The starting design was an antibody Fv that sat against helices, loops and strands of a thioesterase from Marivivens, making contact through both of its chains. All structures and effects on binding described here were computed, and none was tested by experiment.

Target sequence: MTVSDDTRARIRDSFAKQSAMALIHAEIPVIEEGRAEIEIPHWDGVLQQHGYVHGGVVGMIADSAAGYAAMTVVPEGTSVLTVEYKINMVAPANGDKIVAKGSVLRAGRTLLLTKADVYAVKDGTETLCAVMQQTIMAMHGKGER

Starting design: VH: QVQLQESGPGLVAPSQSLSITCTVSGFSLIFSNINWVRQPPGKGLEWLGMIWGLGGTSYNSALKSRLSISKDNSKSQVFLKMNSLHTDDTARYYCARRQNGAMDYWGQGTTLTVSS VL: DIVLTQSPASLSASVGETVTITCRASGNVNTKLAWYQQKQGKSPQLLVYYTDELEDGVPSRFSGSGSGTQYSLKINSLQPEDFGSYYCQHHDLTHWTFGGGTKLEIK

Predicted structure:
Amino acid sequence: MTVSDDTRARIRDSFAKQSAMALIHAEIPVIEEGRAEIEIPHWDGVLQQHGYVHGGVVGMIADSAAGYAAMTVVPEGTSVLTVEYKINMVAPANGDKIVAKGSVLRAGRTLLLTKADVYAVKDGTETLCAVMQQTIMAMHGKGER
Amino acid sequence: QVQLQESGPGLVAPSQSLSITCTVSGFSLIFSNINWVRQPPGKGLEWLGMIWGLGGTSYNSALKSRLSISKDNSKSQVFLKMNSLHTDDTARYYCARRQNGAMDYWGQGTTLTVSS
Amino acid sequence: DIVLTQSPASLSASVGETVTITCRASGNVNTKLAWYQQKQGKSPQLLVYYTDELEDGVPSRFSGSGSGTQYSLKINSLQPEDFGSYYCQHHDLTHWTFGGGTKLEIK
């Protein structure tokens, strides 16, 4: 399901203002209703001591992908705020790039339940490396900035 | 106002080295990806390489051995250096900012002529 | 590295016509393809990114489409200001390339 052009533009503007995403070379190539995907290339500045993408970086793109997925299903003028998440690293984040696939599991008035599955991609083949579940609060009337 | 401006030597002899400076304003260089692109007279665009906010680089594979991209965040400047110049390196050289995966702002370019 | 092949290399068309320019990639670029317009003596200008997203200020008569290795730029109701050269460029990962260009001439 596609999102409106206005919603996509708002999310692209928001992503462009996240300086942390710029530092890790992140892109957000997918923005759809209830879904968003954030990816980073594998590069030296995001690695841990064994040459895999640092778990904190994996967590950062998972959090934001699920947060932007939530932004696609809340009313205009509503912002979203992460309340909590749990992430499990289930395999090394080793590939040409790491892709976090965020999605909405349940959308209530005030709280949304989201998830992100994170994949290491090598030569087009995806291997699951992390799973995250997240609670997001909808901040009605606070999204305008 | 996002702006990029290239400046370079104009004319350089073969086998020498080139240094072209891209001066930027209206955005933070430390949070930005800057690309270099050249265009020989009458020909198409050729991507040369990029530099990320914290200094990581990627280069055109065919030119990698001759290219170096660096920057000085405090001066808002990005530098393209190319050694072992040939007459084939005669081109207009552009710097451009990456946003949303593509180059949204370009400088006006500076012409380099490689000739004796 | 991915090679982008544009066709046609040149094209003549009249004002009001619809034209399509194609860009074929030697490997999958995962919809990360941009289109630029360059008028004589000017810097390139971004038209489309992520295959089909229009840059701010670009007229809606421009549209992009494609997937995998096959991409297109369509210009509906061609206007006099649309003449010039058009380039595709993939922006997947960290090694980018441009297509060879298409020169659009208005009759």

With residues numbered sequentially along each chain, heavy-chain Phe31 and Leu54 lay against target Leu23, and heavy-chain Trp52 against target His25. Light-chain Tyr50 rested on target Arg12 and Pro29, while light-chain Leu93 and Thr94 met target Lys97 and Pro41, respectively. Heavy-chain Arg98 formed a salt bridge with target Glu27. On the light chain, Lys32 paired with target Glu39, Glu53 with target Arg8 and Arg12, and Asp92 with target Lys97.

Each new design was made from, and compared with, the best so far, called the reference.

## Design 1: heavy-chain W52H + light-chain T94W

Predicted engagement of the target waned sharply with W52H + T94W. Heavy-chain Trp52 had packed against and hydrogen-bonded to target His25, and light-chain Thr94 had touched target Pro41. The variant could not be placed reliably, so the smaller ring at one site, the added bulk at the other, or both may have been responsible.

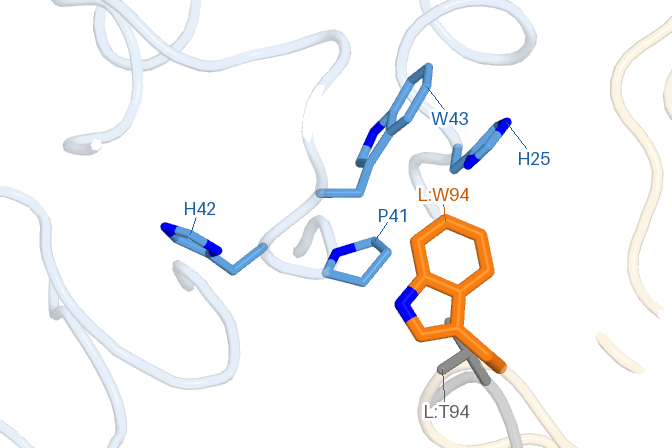
Light-chain T94W near target His25, Pro41 and Trp43, with the old side chain gray, the new one orange and target residues blue. Only one of the repeated predictions is pictured each time, with dashes for its possible hydrogen bonds; a bond that most other predictions lack is treated as absent in the text.

## Design 2: light-chain Y50F

With Y50F, the complex was predicted to form about as readily, and the reference was kept. Phenylalanine preserved the packing against target Arg12 and Pro29 but lacked the hydroxyl that had bonded to target Glu27. That glutamate gained a hydrogen bond from the backbone of heavy-chain Gly101, suggesting that the hydroxyl was dispensable or its loss offset.

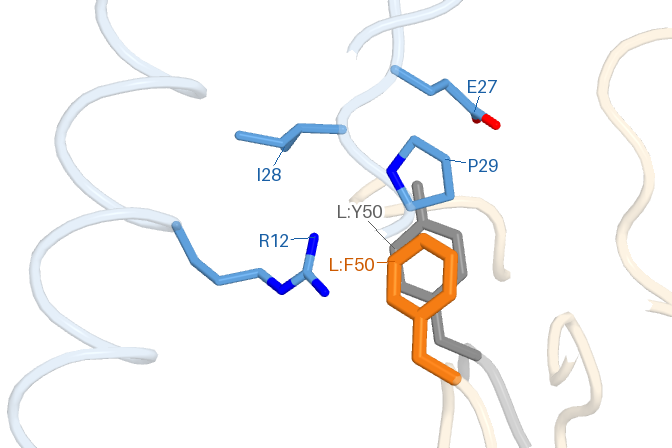
Light-chain Y50F beside target Arg12, Glu27 and Pro29.

## Design 3: light-chain Y50L + L93Q

Under Y50L + L93Q, computed affinity fell steeply. The changes removed the aromatic ring lying on target Arg12 and Pro29 and put a polar amide where leucine had met target Lys97. Either could have weakened packing, but no dependable pose emerged to show how.

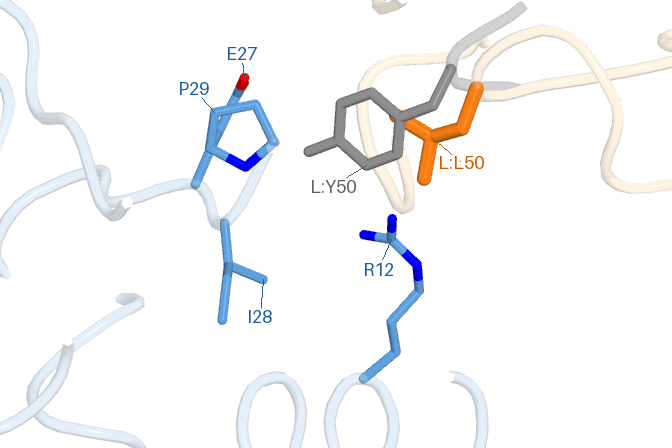
Light-chain Y50L with target Arg12, Glu27 and Pro29.

## Design 4: light-chain E53R + D92Y

E53R + D92Y greatly worsened predicted affinity. Light-chain Glu53 had formed salt bridges with target Arg8 and Arg12, and light-chain Asp92 with target Lys97. The variant's placement was uncertain, but reversing one charge and removing the other probably spoiled the match to these basic residues.

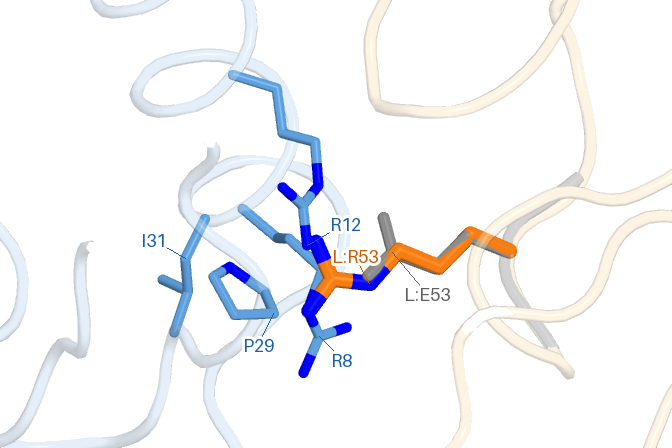
Light-chain E53R, laid onto the earlier design's pose, near target Arg8, Arg12 and Pro29.

## Design 5: heavy-chain W52S

Modelling placed W52S far below the reference. Serine has nothing like the broad indole that had covered and hydrogen-bonded to target His25, and no convincing binding arrangement was found. As the only change, it pointed to this tryptophan as a likely anchor.

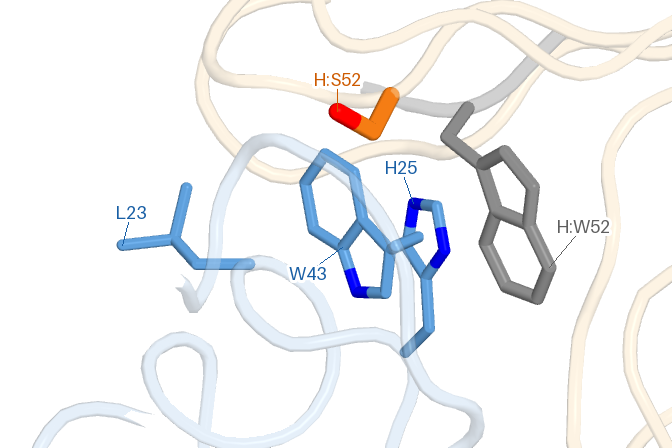
Heavy-chain W52S among target Leu23, His25 and Trp43.

## Design 6: heavy-chain G56D

G56D amounted to an upgrade in predicted binding. Glycine had made no lasting contact, whereas aspartate lay against target Trp43. No salt bridge appeared, so the benefit plausibly came from reaching more of the target's surface. This design became the reference.

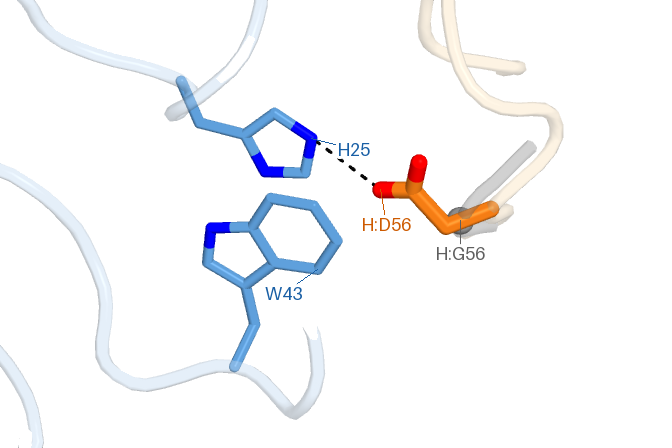
Heavy-chain G56D beside target His25 and Trp43.

## Design 7: light-chain N30D + T31V

Modelled engagement intensified with N30D + T31V, and both changes were carried forward. Light-chain Asn30 had only grazed target Lys97, and neither new residue held a steady contact, so direct interactions did not explain the gain.

Elsewhere, light-chain Leu93 gained packing against target Glu27 and Glu39, and the backbone of heavy-chain Gly101 bonded to target Glu27. Light-chain Asp92 also no longer sat near the like-charged target Glu39. The pair may have acted by letting the interface settle differently.

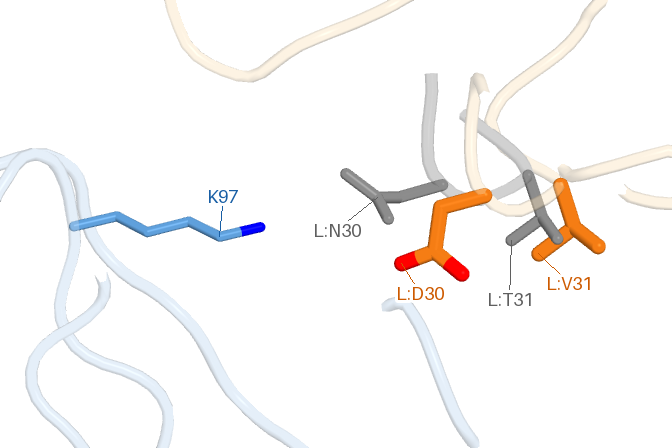
Light-chain N30D + T31V with target Lys97.

## Design 8: heavy-chain R98K + light-chain W96S

After R98K + W96S, the complex was expected to form more readily, and this design became the reference. Heavy-chain Lys98 kept arginine's salt bridge to target Glu27, while light-chain position 96 had no consistent target contact before or after. Target Glu27 actually lost its hydrogen bonds to heavy-chain Gly101 and light-chain Tyr50. The contacts left the improvement unexplained, and neither change could be credited alone.

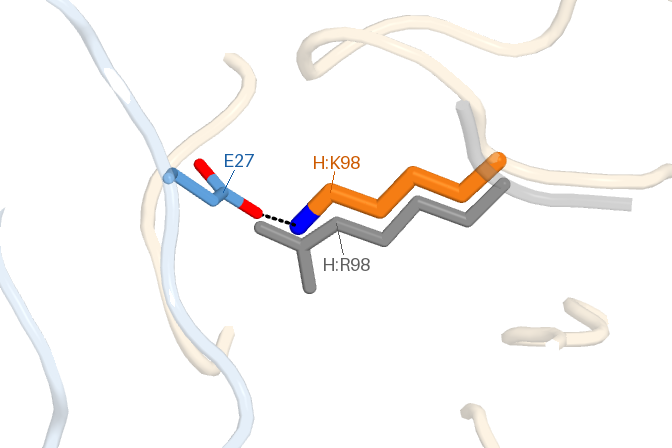
Heavy-chain R98K facing target Glu27.

## Design 9: heavy-chain L54I + N100R

Under L54I + N100R, predicted affinity moved downward. Heavy-chain Ile54 met target His25 and Trp43 instead of Leu23. Heavy-chain Arg100 retained asparagine's packing against target Arg12 and added a salt bridge to target Asp13, while light-chain Asp52 paired with target Arg8. The new ion pairs may have been outweighed by the lost hydrophobic contact, or by the cost of setting one arginine against another.

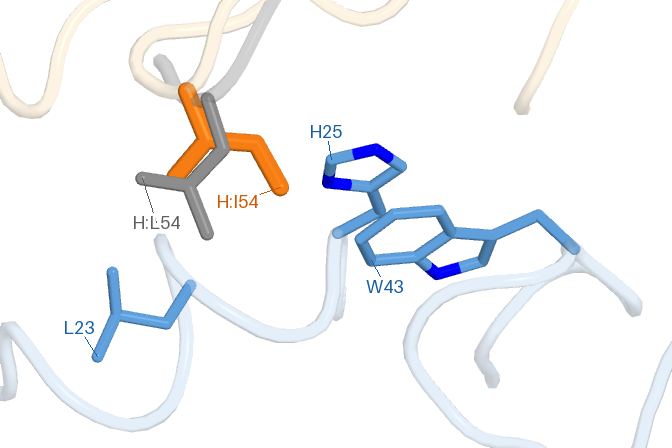
Heavy-chain L54I among target Leu23, His25 and Trp43.

## Design 10: heavy-chain L54D + light-chain L93F

L54D + L93F left computed affinity much worse. Heavy-chain Asp54 gave up target Leu23 for a hydrogen bond to target His25 and contact with target Trp43, both of which heavy-chain Asp56 ceased to touch. Light-chain Phe93 kept leucine's partners, but light-chain Thr94 lost target Pro41. Competition between nearby aspartates and the bulk of the ring were both plausible causes.

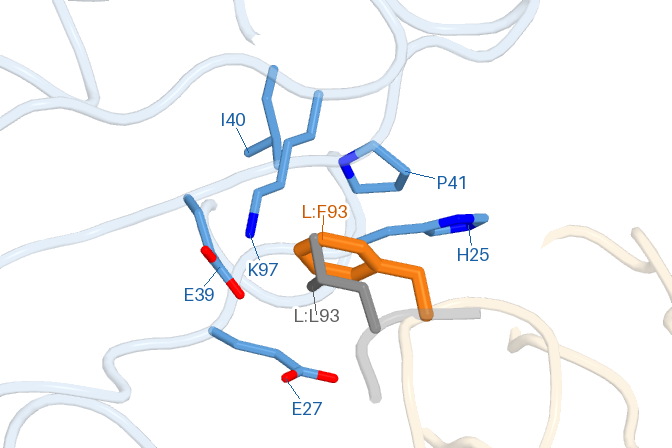
Light-chain L93F amid target Glu27, Glu39, Ile40, Pro41 and Lys97.

## Design 11: light-chain L93Y

The prediction put L93Y far beneath the reference. Leucine had fitted among target Glu27, Glu39, Ile40, Pro41 and Lys97. Tyrosine reached target His25 and hydrogen-bonded to target Glu39, but lost target Ile40 and Lys97. Light-chain Thr94 also left target Pro41, and heavy-chain Asp56 left target His25. The larger ring seemed to disturb a fit that new polar contacts, including a salt bridge from light-chain Asp30 to target Lys97, could not replace.

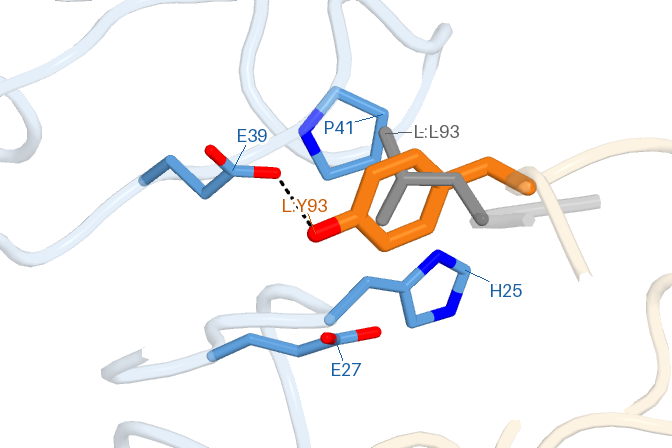
Light-chain L93Y, with the old binder laid onto the new pose, near target His25, Glu27, Glu39 and Pro41.

## Design 12: heavy-chain G101F

G101F was a severe downgrade to modelled binding. Phenylalanine packed against target Glu27, which glycine had merely brushed, and light-chain Tyr50 gained a hydrogen bond to the backbone of target Ile28. However, heavy-chain Asn100 lost target Arg12. The ring may have reshaped the loop or screened the glutamate from water.

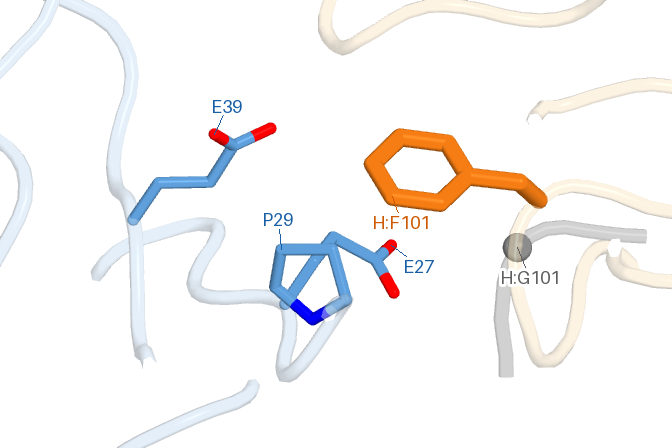
Heavy-chain G101F near target Glu27, Pro29 and Glu39.

## Design 13: heavy-chain F31W + light-chain Y50K

Predicted engagement weakened greatly with F31W + Y50K. Heavy-chain Trp31 still touched target Ser19 but exchanged target Leu23 for Ala22. Light-chain Lys50 kept target Pro29 but brought a positive charge close to target Arg12, where the aromatic ring had lain. Repulsion and altered packing could each have contributed.

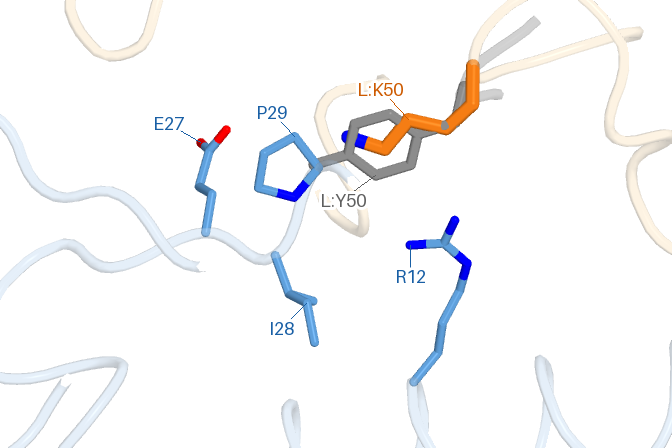
Light-chain Y50K beside target Arg12, Glu27 and Pro29.

## Design 14: heavy-chain W52Y + G101H

With W52Y + G101H, the complex was predicted to form less readily. Heavy-chain Tyr52 still lay against target His25, while heavy-chain His101 lacked even glycine's faint contact with target Glu27. Heavy-chain Asn100 moved from target Arg12 to Phe15, heavy-chain Phe31 gained target Ala22, and light-chain Leu93 lost target Ile40. Replacing the glycine may again have shifted its loop, although the loss of tryptophan could also have mattered.

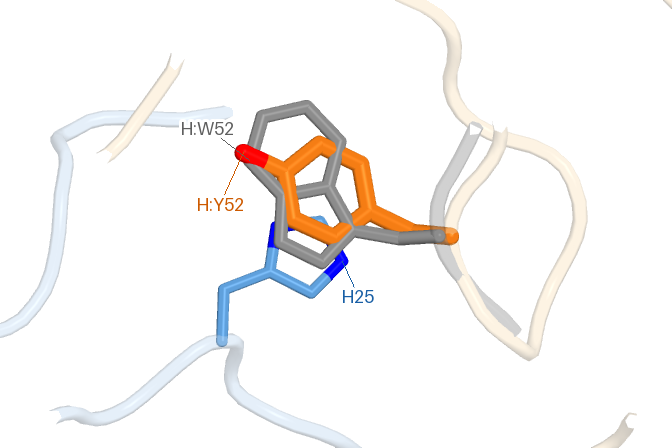
Heavy-chain W52Y against target His25.

## The final design and the target's preferences

Design 8 was the best overall, with a confidently modelled interface and predicted binding far better than at the start. It carried heavy-chain G56D + R98K and light-chain N30D + T31V + W96S.

Final design: VH: QVQLQESGPGLVAPSQSLSITCTVSGFSLIFSNINWVRQPPGKGLEWLGMIWGLGDTSYNSALKSRLSISKDNSKSQVFLKMNSLHTDDTARYYCARKQNGAMDYWGQGTTLTVSS VL: DIVLTQSPASLSASVGETVTITCRASGNVDVKLAWYQQKQGKSPQLLVYYTDELEDGVPSRFSGSGSGTQYSLKINSLQPEDFGSYYCQHHDLTHSTFGGGTKLEIK

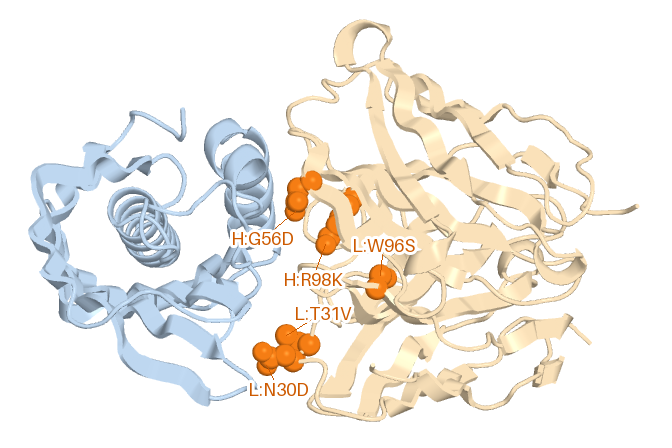
The whole final complex, with the target pale blue, the binder pale orange and side chains that differ from the start as orange spheres.

On the heavy chain, the predictions favored tryptophan at 52 against target His25, aspartate at 56 reaching target Trp43, and glycine at 101. The best design also kept a positive side chain at 98 for target Glu27, and hydrophobic Phe31 and Leu54 against target Leu23, although these positions were never changed alone.

On the light chain, they favored leucine over an aromatic ring at 93, in the patch around target Ile40. At 50, either tyrosine or phenylalanine served against target Arg12 and Pro29. An acid at 53 appeared to suit target Arg8 and Arg12, on the evidence of a paired change.

The predictions argued against a small residue at heavy-chain 52, added bulk at heavy-chain 101 or light-chain 93 and, less certainly, positive charge beside target Arg12. They generally favored preserving the existing packing over trading it for extra hydrogen bonds or salt bridges.